# Designing a nanobody against a phage tail protein

The target was a phage tail protein from Pseudomonadota: MIISFSPVRMEERLTLEVDGDVVVINGAPFDFTPLPEGATLPREAILSDWFPGDVERVDGELSLTVRLPHGANAPEATRFPSQATVTANGIVDLPAYDVELKAEPEVQQ

The starting nanobody, numbered sequentially along its chain, was: QVQLQESGGGLVQAGGSLKLSCTASGLLFEFFNMGWFRQIARKKREFVASISAFTGKTNYLDSVKGRFIISRDDAKNTLYLQMNSLKPEDTAVYYCAAGSFAGSSEDPDGYKYWGQGTQVTVSS

All structures and binding effects described here were predicted by computation, and none was measured.

## The CDR3 and CDR1 contacts

The first trial made the swap S100L in the binder's CDR3, where serine hydrogen-bonded to the backbone of target I46 and rested against target L47. The variant ranked far worse than the start, which remained the working design. The model could no longer place it reliably on the target. Leucine probably cost the hydrogen bond and crowded a tight site.

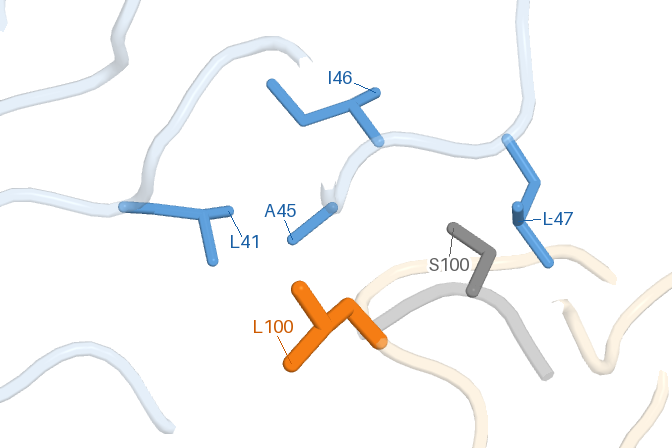
S100L near target L41, A45, I46 and L47, with the old side chain in gray, the new one in orange and target residues in blue. These views use one predicted model apiece and draw its polar contacts as dashes; some don't hold up in repeat predictions, and the text doesn't count them.

Next door, F101D replaced a ring that lay against target F32, P34, L35 and L41, on a residue whose backbone bonded to that of target A45. This swap was predicted to be very harmful. No dependable complex emerged, plausibly because burying a charge among nonpolar side chains is costly.

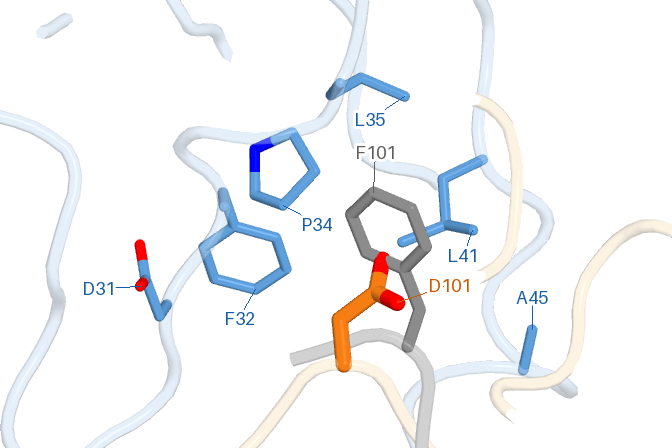
F101D, laid onto the earlier design's pose, with target F32, P34, L35, L41 and A45.

In CDR1, F31L exchanged a ring touching target L41 and P42 for a smaller, branched side chain. It underperformed badly in silico. With the binding geometry now uncertain, one could only infer that leucine lacked the ring's reach or flat face.

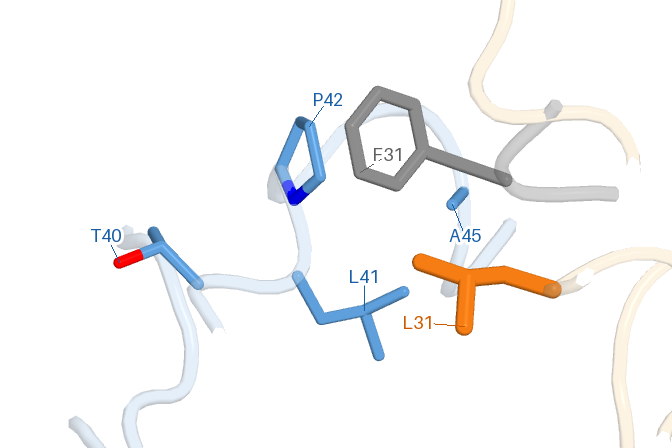
F31L beside target T40, L41, P42 and A45.

G99N added a side chain to a CDR3 glycine that only grazed target L47. The design ranked lower. Asparagine grazed the same residue, so the contacts offered no explanation, though the loop may have needed glycine's flexibility.

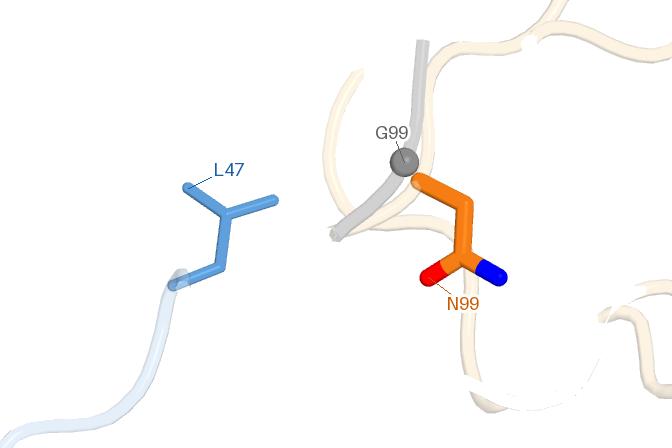
G99N near target L47.

K112L removed the charge from a CDR3 residue lying against target L47. By the model, this variant was less likely to bind. Leucine kept the contact and binder F101 gained one with target A45, but binder F32 and Y113 both lost target L47. The hydrogen bond from binder S100 also moved from the backbone of target I46 to that of L47, suggesting that the cost lay in unsettled neighbors.

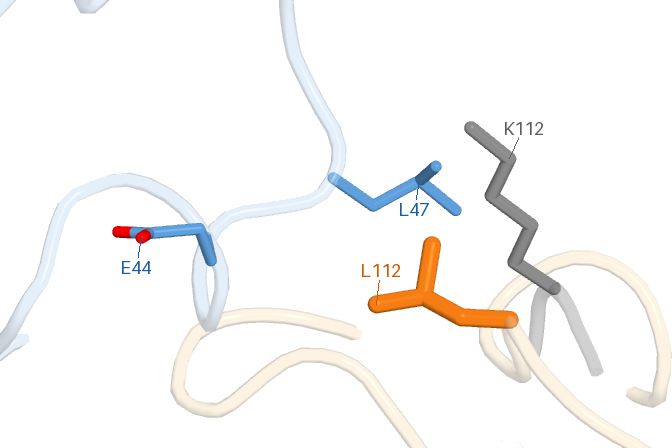
K112L with target E44 and L47.

S100T altered the serine bonded to the backbone of target I46, this time keeping a hydroxyl. It ranked far lower than the working design and gave no trustworthy pose. A hydroxyl alone was apparently insufficient, and even one extra methyl group may have been too bulky.

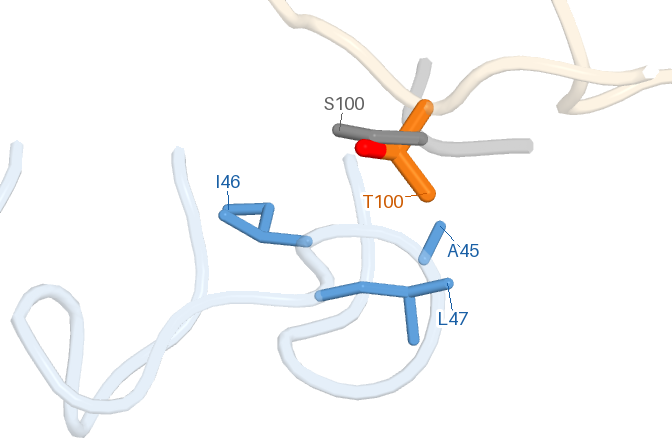
S100T beside target A45, I46 and L47.

A102M lengthened a CDR3 alanine that nestled against target F30, D31 and F32 and shared a backbone hydrogen bond with D31. The predicted effect was severely harmful. The model found no convincing arrangement, perhaps because methionine kept the two backbones from approaching closely.

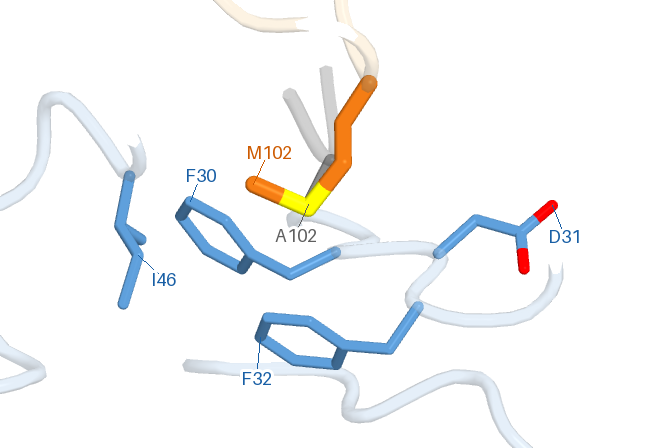
A102M with target F30, D31, F32 and I46.

Back in CDR1, L28F enlarged a leucine resting on target P42. The variant ranked worse. Phenylalanine met the same proline, so its extra bulk brought no new partner, but the contacts did not explain the decline.

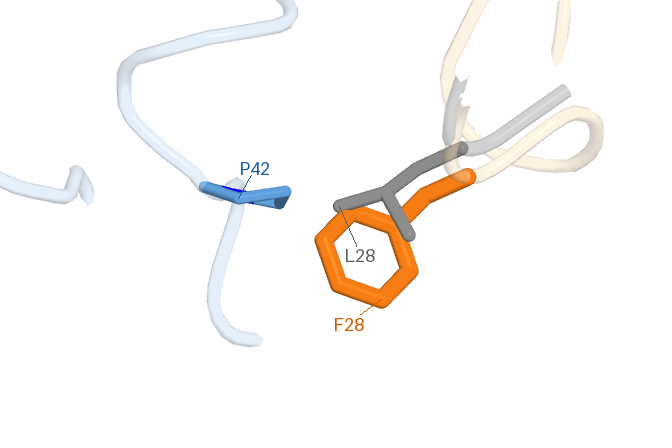
L28F next to target P42.

F32Y added a hydroxyl to the binder's CDR1 ring that touched target A45 and L47. It underperformed in silico. Tyrosine retained only A45, and binder Y113 also lost target L47. The polar tip may have shifted the ring and loosened the cluster around that leucine.

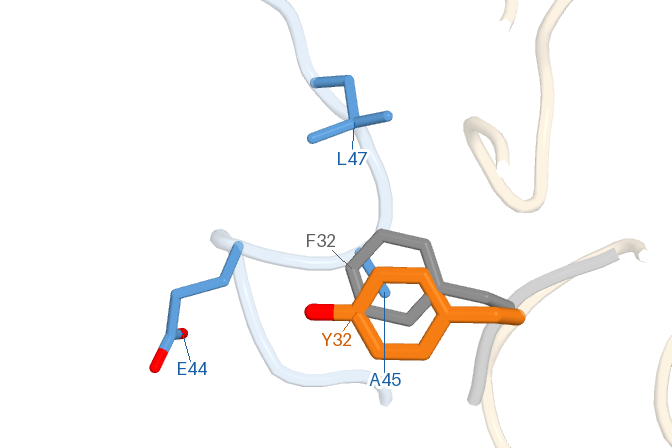
Binder F32Y with target E44, A45 and L47.

## The patch around target L35 and the strand at F30

With the starting sequence still the working design, F101L trimmed the ring that contacted target F32, P34, L35 and L41. It ranked better and became the working design. Leucine held target P34, L35 and L41 but gave up F32 and the backbone bond to A45. Binder F54 gained target A39, while binder F31 lost target L41 and binder T55 lost target P34. A smaller hydrophobic residue may have let the surfaces settle together more comfortably despite those losses.

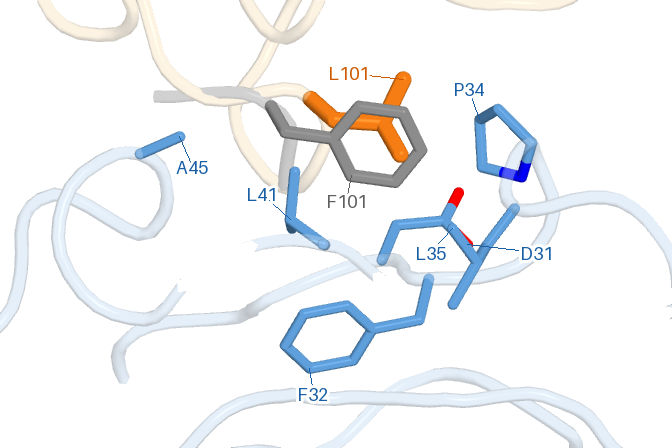
F101L among target F32, P34, L35, L41 and A45.

In CDR2, F54Y put a hydroxyl on the ring now covering target L35, P36 and A39. The swap was predicted to be harmful. Tyrosine preserved those contacts and even added a hydrogen bond to the backbone of target T40. That bond possibly failed to repay the cost of stripping water from the hydroxyl.

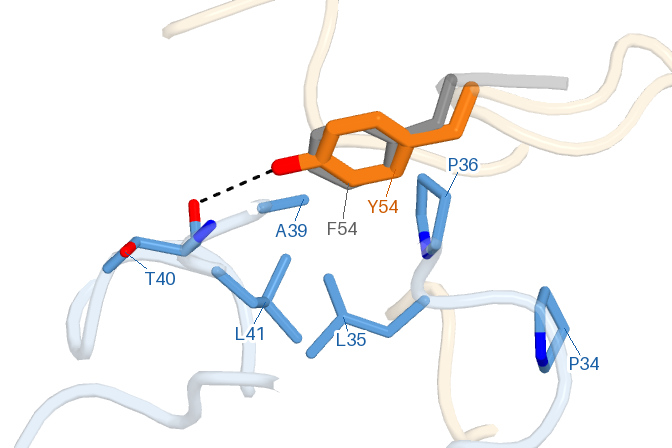
F54Y with target L35, P36, A39 and T40.

G103R placed arginine at a CDR3 position with no lasting target contact. It outperformed the working design in silico and was carried forward alongside F101L. Arginine lay against target F30, while binder A102 stopped packing against target D31 but kept their backbone bond. The gain likely came from the new contact, since arginine's long chain and flat charged end both suit an aromatic ring.

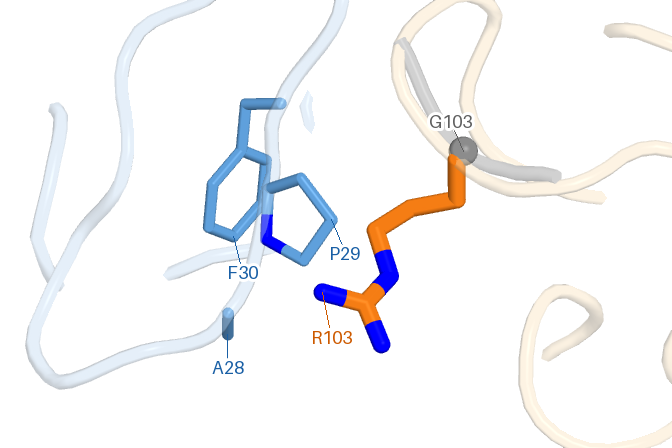
G103R beside target A28, P29 and F30.

F54H changed the CDR2 ring, which by then touched target L41 as well as L35, P36 and A39. The model judged this variant much less likely to bind and could not settle on a pose. The smaller, more polar histidine was presumably a poor match for such a greasy patch.

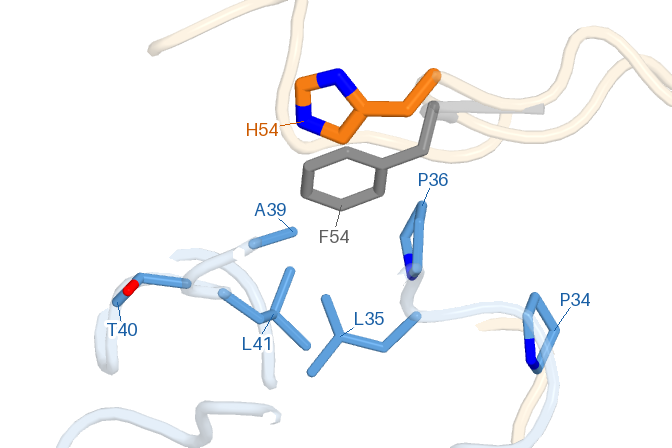
F54H, laid onto the earlier design's pose, with target L35, P36, A39 and L41.

## Farther along CDR3

E106L made a hydrophobic residue of a glutamate that had no persistent contact with the target. It was predicted to be harmless but no help, and was not kept. Leucine found no partner either, which probably explained the indifference.

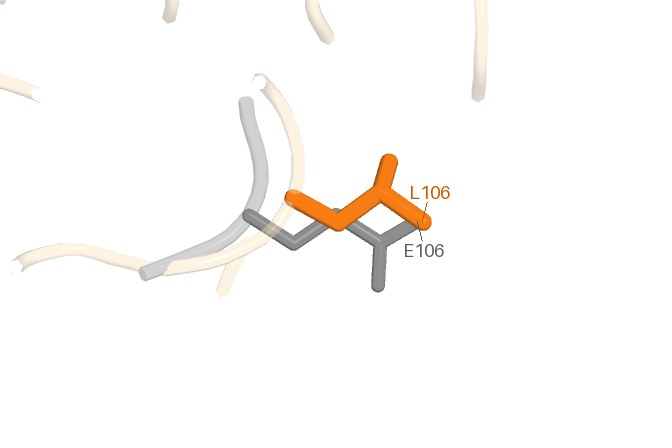
E106L, with no target residue close enough to draw.

S105P replaced the neighboring serine, likewise free of stable target contacts. The variant ranked about the same, leaving the working design unchanged. Proline also stayed clear of the target, and the loop seemed to tolerate its rigidity.

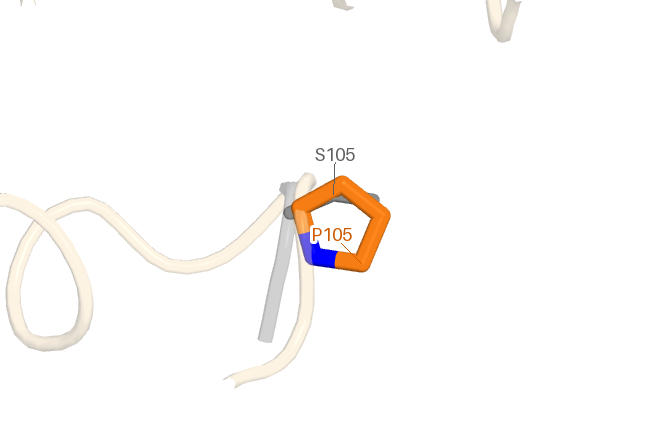
S105P, with no target residue near enough to show.

## The contacts at target P36 and P42

F54E introduced a charge where the CDR2 ring met target L35, P36, A39 and L41. The design ranked far worse, and no reliable complex was predicted. Together with the tyrosine and histidine results, this suggested that the patch favored a wholly nonpolar side chain.

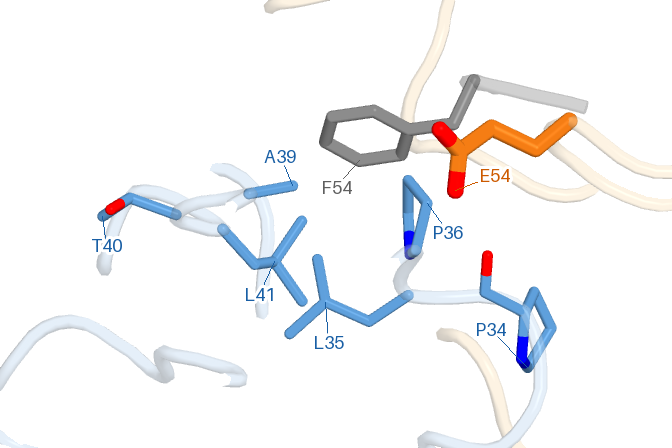
F54E near target L35, P36, A39 and L41.

L28I moved the branch point of the CDR1 leucine that leaned on target P42. It ranked lower and was set aside. Isoleucine made no sustained target contact. Since phenylalanine had also underperformed here, shape seemed to matter beyond hydrophobicity alone.

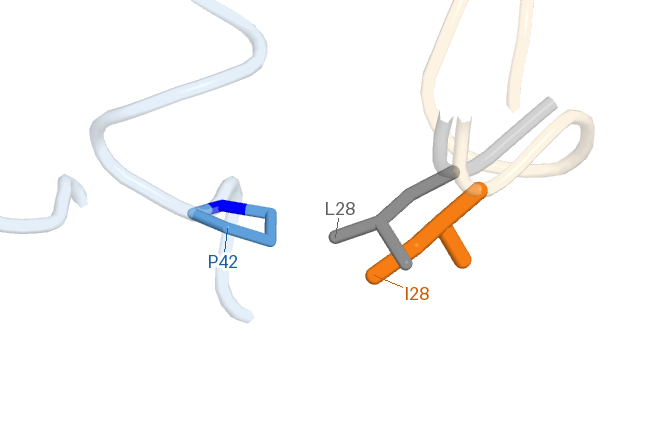
L28I near target P42.

## The whole interface

The best design carried F101L and G103R and ranked far higher than the start, with a confidently predicted interface.

Its sequence was: QVQLQESGGGLVQAGGSLKLSCTASGLLFEFFNMGWFRQIARKKREFVASISAFTGKTNYLDSVKGRFIISRDDAKNTLYLQMNSLKPEDTAVYYCAAGSLARSSEDPDGYKYWGQGTQVTVSS

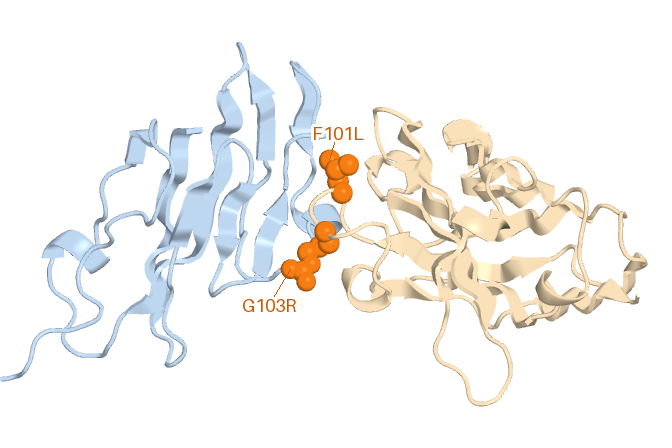
The final complex, with the target in pale blue, the binder in pale orange and the side chains from F101L and G103R as orange spheres.

The predictions favored a nonpolar cover over target P34, L35, P36, A39 and L41, supplied by binder F54 and L101. Phenylalanine ranked above every more polar replacement at 54, and leucine was the best residue tried at 101. Over target P42, the model preferred binder L28 and F31, while binder F32, K112 and Y113 gathered around target L47.

Where CDR3 met the target's backbone, the predictions favored small residues: serine at 100, bonding to target I46, and alanine at 102, pairing with target D31. Just beyond them, arginine at 103 reached target F30, whereas the swaps at binder 105 and 106 made little difference. By the model, the things to avoid were extra bulk at binder 99, 100 and 102, polar groups at 32 and 54, a negative charge at 101, and swaps that loosened the packing around target L47.